The target was acyl carrier protein: MASQLDFKELQELSAEILGIDPEQVQMDKSFQRDLAADSLDLVELIAAIEDKYDVELPDEELEKMKTIADLWKFLEQKTAERLEA

The starting antibody Fv, numbered sequentially along each chain, was: VH: DVQLQESGPSLVKPSQTLSLTCSVTGDSVRSGSWSWIRKFPGNRLEYMGYVDPKGGADYNPSLKSRISITRDTSKNQYYLDLNSVTTEDTATYYCANFPLKYWGQGTLVTVSA VL: DIVLTQSPATLSVTPGNSVSLSCRASQSIGLFLHWYQQKSHESPRLLIKFMFVLQSGIPSRFSGSGSGTDFTLSINSVETEDFGMYFCQQRLQDIRTFGGGTKLEIK

Predicted complex (target, then binder):
């Protein structure tokens, strides 16, 4: 079973992958502009997210993913879809 | 931890339906997407298709008229039905989760007269 | 359909030497290429996601590289437990495809 959604866990994982303080990982922060993540950093983060939550992020969603909120919204959507089933 | 195990016949006659069961423990079949993959003699892998959390399925176009993937969430199982088999369907069949992270042990099915 | 072509089909190596395995896609798949290992009588094991992201528990002698259509799996200082089949797999489409495999065997 995939992990329950917990924003603190997402903060800690993102911070570990990006090499930053978890407190910097906030909903309104841009991966590139605010967190200084390049495209390779984002891919490593997405790989870790997929492993932790047992989900797959489609190419279209990855290309649109600019902020922590975008990532969180995707995870919320995937969790909601599992509950509807 | 998530474990998958295939079960079903090891020998099927041509023109019959190959039916396999995947039993899942450590996760809920209802909450995920689940796949079937096969490995032919000669080591070629073919992704067959998957069933999703709403019970819908999508299939490899090469199999689309012969394949059905379904589930029974009360038994925590999902199933492969492959109709009208020929000797070319002889393969080791694997169940796996959609990300292909967790795999069953595989079951060899021989199609022979 | 996205076709993945792996080469060579068989690669013979003496333990301790390094090898590279090739996978080429018929169209660009970006970073959406994964690598699997399958030893005799075992199920496939995921080694690398997204071309280069090494999975937990996989030895650091494994690495991946590439660009869009041409991908390489590298094994530095091959060990005896590394022999077996290696498959690339595209995950750009929900209906996956696999390469034909490379058999890594002892020389």
């Amino acid at each position: 079973m995939a992990s329950q959604l917990d924003f603190k866990e997402l903060q800690e994982l993102s911070a570990e992958i990006l090499g930053i303080d978890p407190e910097q990982v906030q909903m309104d922060k841009s991966f590139q502009r605010d967190l200084a993540a390049d495209s390779l950093d984002l891919v490593e983060l997405i790989a870790a997210i997929e492993d932790k939550y047992d989900v797959e992020l489609p190419d279209e969603e990855l290309e649109k993913m600019k902020t922590i909120a975008d990532l969180w919204k995707f995870l919320e959507q995937k969790t909601a879809e599992r509950l509807e089933a | 931890d998530v474990q998958l195990q295939e079960s079903g016949p090891s020998l099927v006659k041509p023109s019959q339906t190959l039916s396999l069961t995947c039993s899942v423990t450590g996760d809920s079949v209802r909450s995920g997407s689940w796949s079937w993959i096969r490995k032919f003699p000669g080591n070629r892998l073919e992704y067959m298709g998957y069933v999703d959390p709403k019970g819908g399925a999508d299939y490899n176009p090469s199999l689309k008229s012969r394949i059905s993937i379904t589930r029974d969430t009360s038994k925590n199982q999902y199933y492969l039905d492959l109709n009208s088999v020929t000797t070319e369907d002889t393969a080791t069949y694997y169940c796996a989760n959609f990300p292909l992270k967790y795999w069953g042990q595989g079951t060899l099915v021989t199609v022979s007269a | 359909d996205i076709v993945l072509t792996q080469s060579p089909a068989t690669l013979s190596v003496t333990p301790g030497n390094s090898v590279s395995l090739s996978c080429r896609a018929s169209q660009s798949i970006g970073l959406f290429l994964h690598w699997y290992q399958q030893k005799s009588h075992e199920s496939p094991r995921l080694l690398i996601k997204f071309m280069f992201v090494l999975q937990s528990g996989i030895p650091s002698r494994f690495s991946g590289s590439g660009s869009g259509t041409d991908f390489t799996l590298s094994i530095n200082s091959v060990e005896t437990e590394d022999f077996g089949m290696y498959f690339c797999q595209q995950r750009l489409q929900d209906i996956r495809t696999f390469g034909g495999g490379t058999k890594l065997e002892i020389k």

Every structure and effect on binding described here was a computed guess, presumably a reasonable one, and none was measured.

The first round tried heavy D27→E + light L92→E. Heavy D27, in CDR-H1, had grazed target M1, while light L92, in CDR-L3, had rested against target D59. The pair was predicted to be severely damaging, and the antibody could no longer be placed reliably. A new carboxylate beside target D59 may have been repelled, though neither change was tested alone.

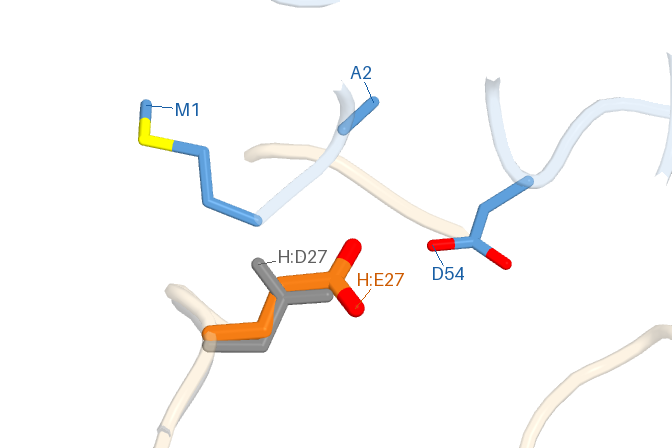
Heavy D27→E is overlaid on the earlier pose, with the old side chain gray, the new one orange, and target M1, A2 and D54 blue. These views use one predicted model apiece and draw its polar contacts as dashes; the description keeps to bonds found in a majority of the models.

Next came heavy G26→I, at a CDR-H1 glycine that had brushed target M1. This was predicted to be tolerated, with no real gain, so the starting sequence remained the working design. Light F32 picked up target L62, but the isoleucine found no lasting partner, which probably explained the indifference.

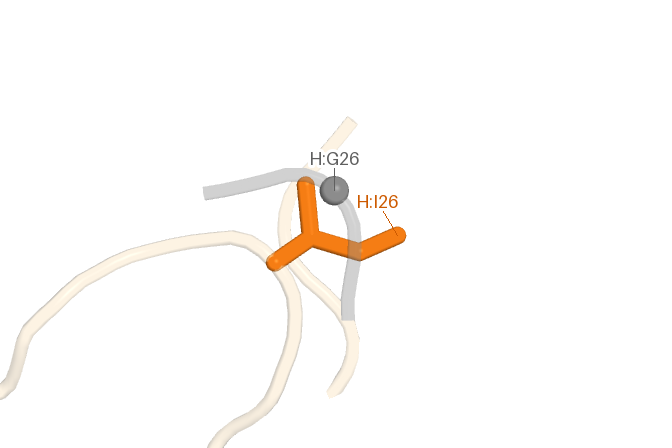
Heavy G26→I is shown with no target residue near enough to draw.

Round three combined light F32→L + light F52→R. The first ring, in CDR-L1, had lain against target D59, and the second, in CDR-L2, against target L40 and V43. The changes were predicted to be very damaging and left no dependable pose. Putting a charge on that hydrophobic helix surface was one plausible cause.

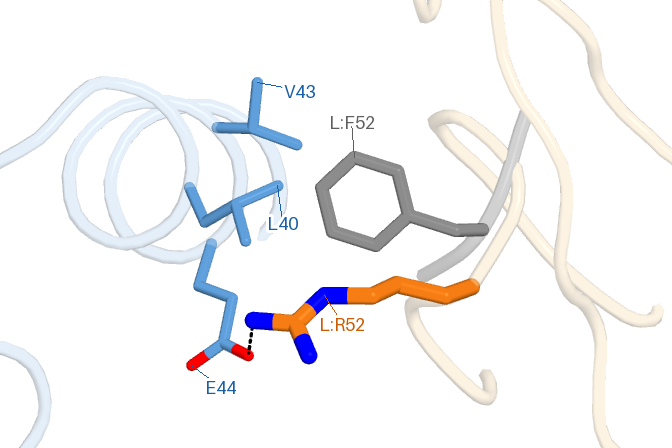
Light F52→R is shown with target L40, V43 and E44.

Round four made heavy K101→R + light K49→N. Heavy K101, in CDR-H3, had formed salt bridges with target D51 and D54 and a hydrogen bond to the D51 backbone. Light K49, in the framework, had paired with target E50. Predicted to be highly damaging, the combination gave no trustworthy complex. A lost charge or arginine's different shape could have been responsible.

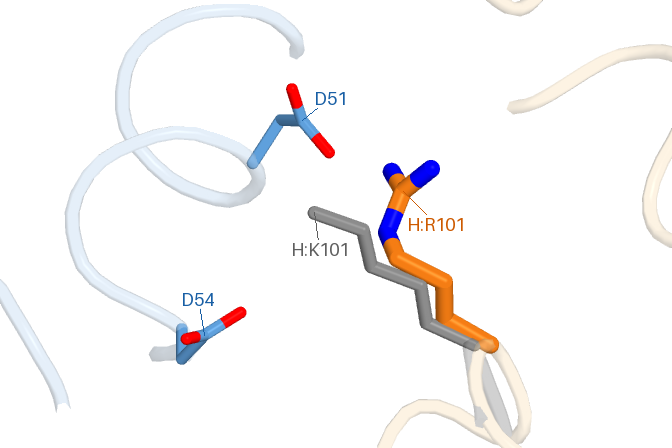
Heavy K101→R is overlaid on the earlier pose beside target D51 and D54.

In round five, heavy S31→Q + heavy P99→R replaced a CDR-H1 serine touching target R82 and a CDR-H3 proline touching target E56. The pair was predicted to be advantageous and entered the working design. The glutamine stayed against target R82, and the arginine took over the salt bridge to target D54 from heavy K101. A long cation seemed suited to this acidic loop, although either change could have contributed.

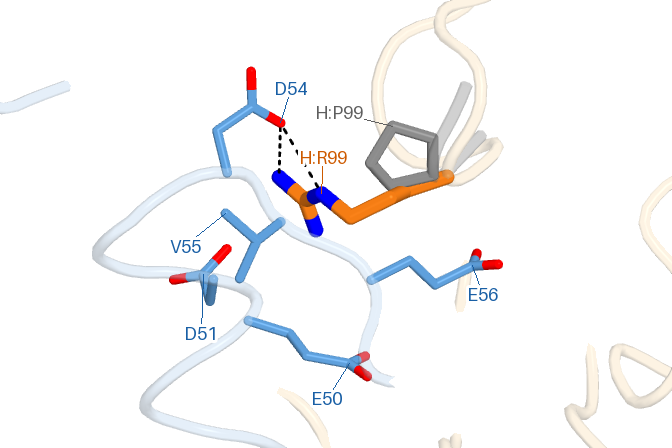
Heavy P99→R is shown with target E50, D51, D54, V55 and E56.

Round six, heavy R99→K, altered that same partner of target D54. It was predicted to be severely damaging, and no convincing pose emerged. Positive charge alone was apparently insufficient. Arginine reaches farther than lysine, and its flat guanidinium group can donate hydrogen bonds over a wider span.

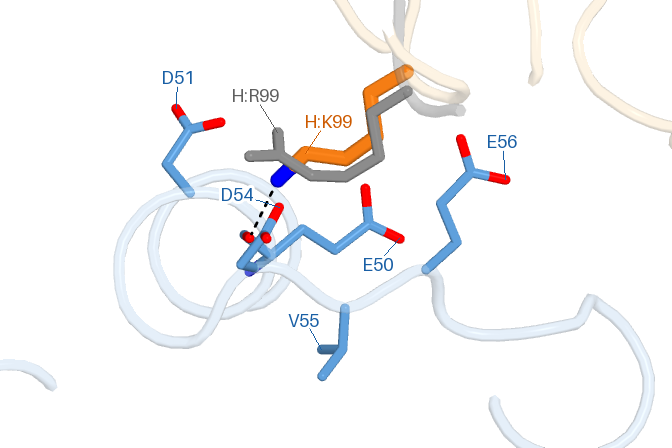
Heavy R99→K is shown with target E50, D51, D54, V55 and E56.

Heavy G32→K followed, at a CDR-H1 position with no consistent target contact. The change was predicted to be advantageous and was kept. The lysine lay against target D54 and R82, forming a salt bridge with the aspartate. That attraction and the added packing presumably outweighed repulsion from the arginine.

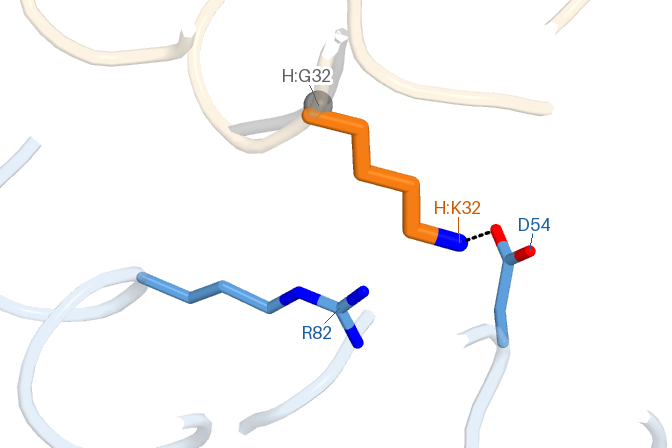
Heavy G32→K is shown with target D54 and R82.

Round eight tried heavy R99→V + light F32→L. By then the arginine bridged target D51 and D54 and touched E56, while the phenylalanine met target D59. Together the changes were predicted to be very damaging. The leucine still met target D59, and the valine touched target D54 with a backbone hydrogen bond. However, the arginine's salt bridges vanished, as did that of heavy K32, which suggested lost charge pairing as the cause.

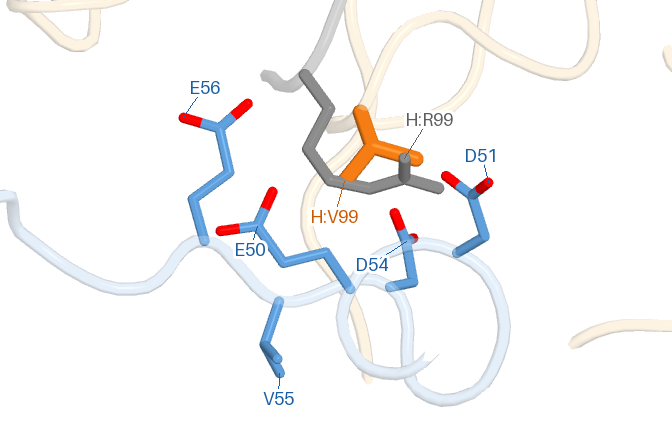
Heavy R99→V is shown with target E50, D51, D54, V55 and E56.

Round nine made light Q55→E in CDR-L2, where the glutamine had only skimmed target D51. It was predicted to be advantageous and joined the working design. Yet the glutamate sat near the like charge of target D51, and light K49 lost its salt bridge to target E50. The contacts did not explain this gain.

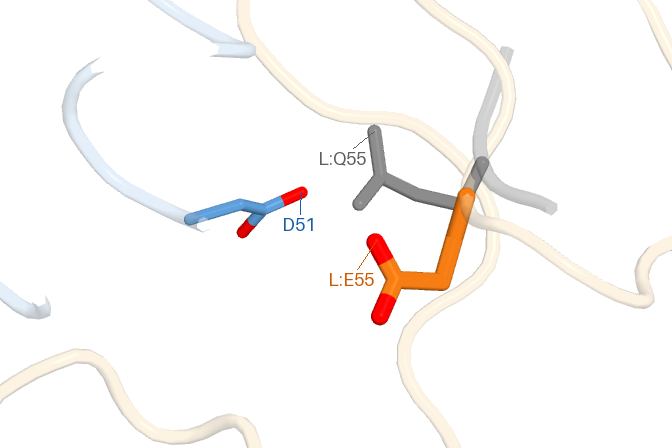
Light Q55→E is shown beside target D51.

In round ten, heavy K32→R replaced the lysine that bridged target D54 and touched target R82. This was predicted to be damaging, so the lysine stayed. The arginine kept the same partners, leaving the reason unclear. Perhaps its bulkier charged end fitted less well beside target R82.

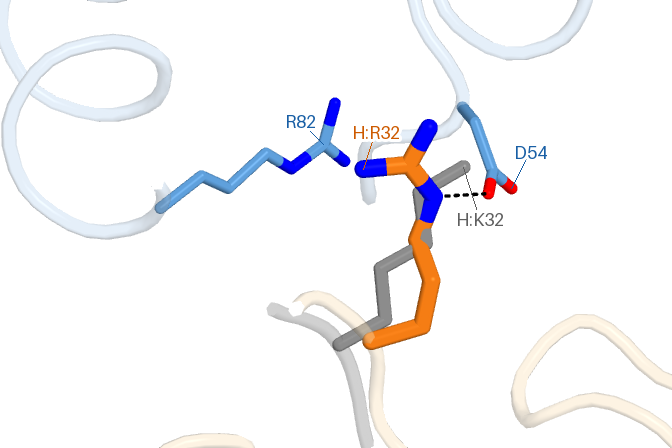
Heavy K32→R is shown with target D54 and R82.

Round eleven paired heavy Q31→R + heavy G56→S. The glutamine had leaned on target R82 and hydrogen-bonded to its backbone, whereas the CDR-H2 glycine had no regular partner. The changes were predicted to be tolerated, about level with the working design, and were not adopted. The arginine retained the packing without the hydrogen bond, and the serine stayed unengaged, so that bond appeared dispensable.

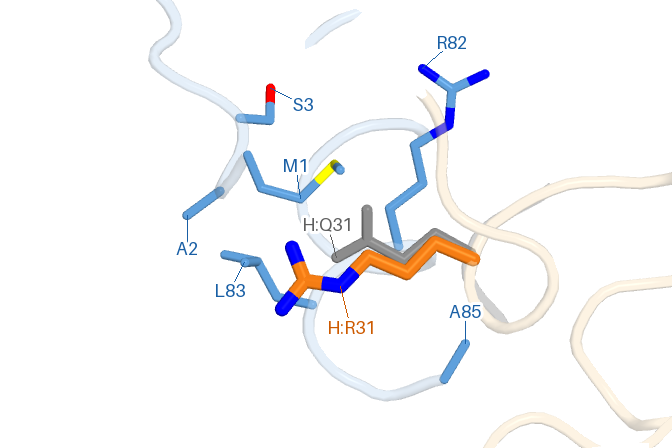
Heavy Q31→R is shown with target residues including M1, R82, L83 and A85.

Light F52→N then revisited the ring covering target L40 and V43. On its own, this change was predicted to be severely damaging, with no reliable placement of the antibody. A small polar amide probably could not cover those hydrophobic side chains, a reading consistent with round three, where arginine had occupied this position.

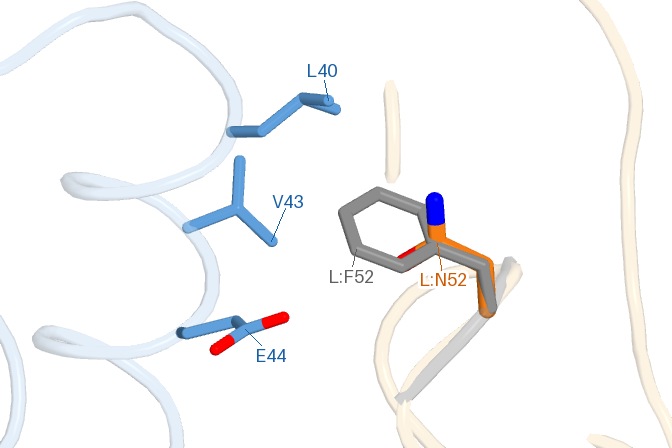
Light F52→N is overlaid on the earlier pose with target L40, V43 and E44.

Round thirteen brought heavy F98→K + light L31→F. The CDR-H3 phenylalanine had rested on target E56, and the CDR-L1 leucine by then scarcely reached target V43. Predicted to be advantageous, the pair was carried forward. The new ring settled against target V43, while the lysine hardly met target E56. Light F52 gained contact with target E44, and light R91 lost its bridge to target E56. Fuller coverage of the helix or extra positive charge near the acidic loop might have helped, but the two were not separated.

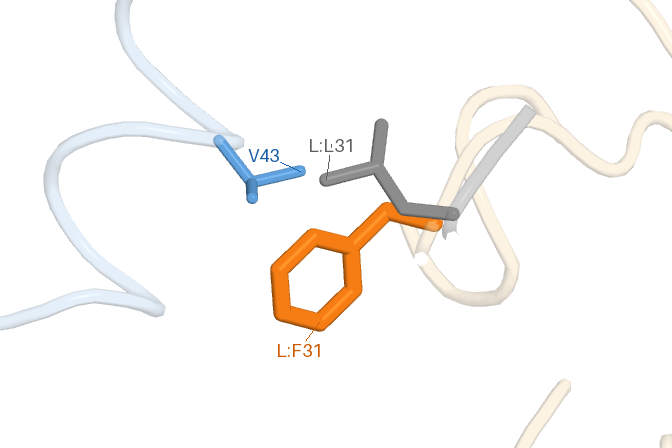
Light L31→F is shown beside target V43.

Round fourteen tested light F32→L alone, when the ring touched target D59 and L62. It was predicted to be tolerated, making little difference, and the working design kept phenylalanine. The leucine held only target D59, which seemed sufficient. This pointed toward the accompanying changes as the trouble in rounds three and eight, although the backgrounds differed.

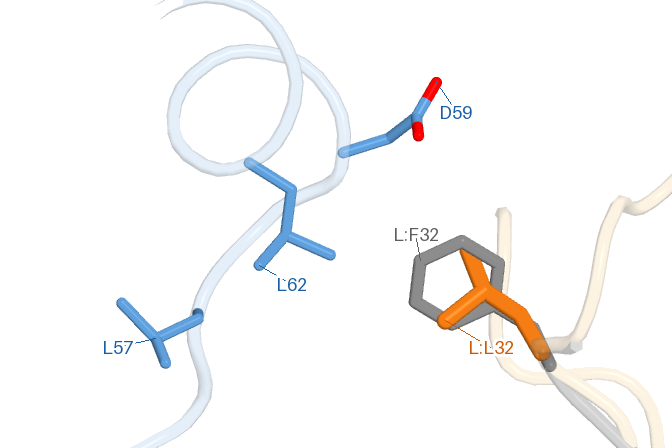
Light F32→L is shown with target L57, D59 and L62.

Round fifteen made heavy Q31→S + heavy R99→I. The glutamine had held the backbone of target R82, and the arginine had bridged target D51 and D54 while lying along E50 and E56. The result was predicted to be highly damaging. The serine just grazed target R82, and the isoleucine kept only target E56. Given the lysine and valine variants, losing the arginine was the likelier cause.

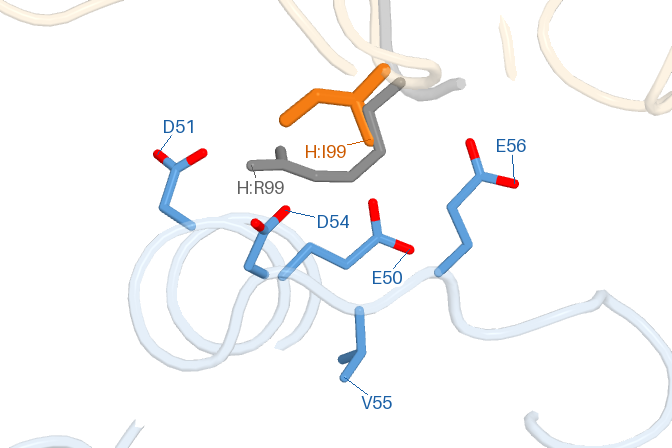
Heavy R99→I is shown with target E50, D51, D54, V55 and E56.

Round sixteen turned to CDR-L3 with light D94→F + light R96→I. The aspartate had sat near the like charge of target E56, and the arginine had formed a salt bridge with it. This pair was predicted to be very damaging. Neither new side chain engaged the target steadily, the antibody shifted, and heavy R99 traded its bridge to target D51 for one to E50. The lost light-chain salt bridge may have helped hold the original orientation.

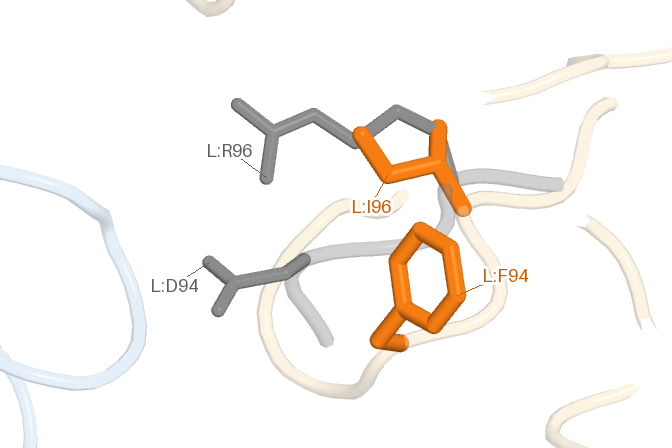
Light D94→F + light R96→I is shown with the old binder overlaid on the new pose and no target residue near enough to draw.

The best design overall was the one from round thirteen: VH: DVQLQESGPSLVKPSQTLSLTCSVTGDSVRQKSWSWIRKFPGNRLEYMGYVDPKGGADYNPSLKSRISITRDTSKNQYYLDLNSVTTEDTATYYCANKRLKYWGQGTLVTVSA VL: DIVLTQSPATLSVTPGNSVSLSCRASQSIGFFLHWYQQKSHESPRLLIKFMFVLESGIPSRFSGSGSGTDFTLSINSVETEDFGMYFCQQRLQDIRTFGGGTKLEIK

It carried heavy S31→Q + heavy G32→K + heavy F98→K + heavy P99→R + light L31→F + light Q55→E. It was predicted to be far better than the start, with a confidently modelled interface.

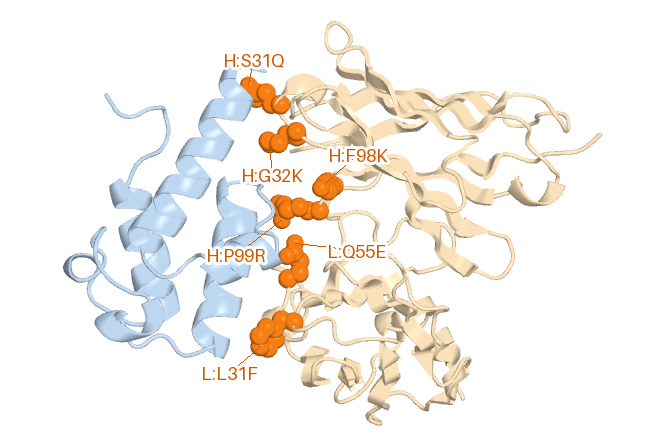
The final complex is shown with the target pale blue, the binder pale orange, and side chains that differ from the start as orange spheres.

The predictions favored a binder that met the target's acidic stretch from E50 to E56 with well-placed positive charges. Shape appeared to matter too, since heavy 99 preferred arginine and heavy 32 preferred lysine. Light K49, R91 and R96 supplied further salt bridges, though none was tested alone. Over the target helix from L40 to A47, the favored surface was aromatic or hydrophobic, made of light F31, F50, F52 and V53, with the clearest evidence for light F52. Light 32 accepted phenylalanine or leucine, and heavy 26, 31 and 56 showed some latitude.

The predictions argued against replacing heavy R99, even with lysine, and against polar or charged residues at light 52. More tentatively, because the evidence came from paired changes, they disfavored an acid at light 92, the loss of light R96, and altering heavy K101 and light K49 together. Added negative charge was not uniformly unwelcome, however, since glutamate was favored at light 55.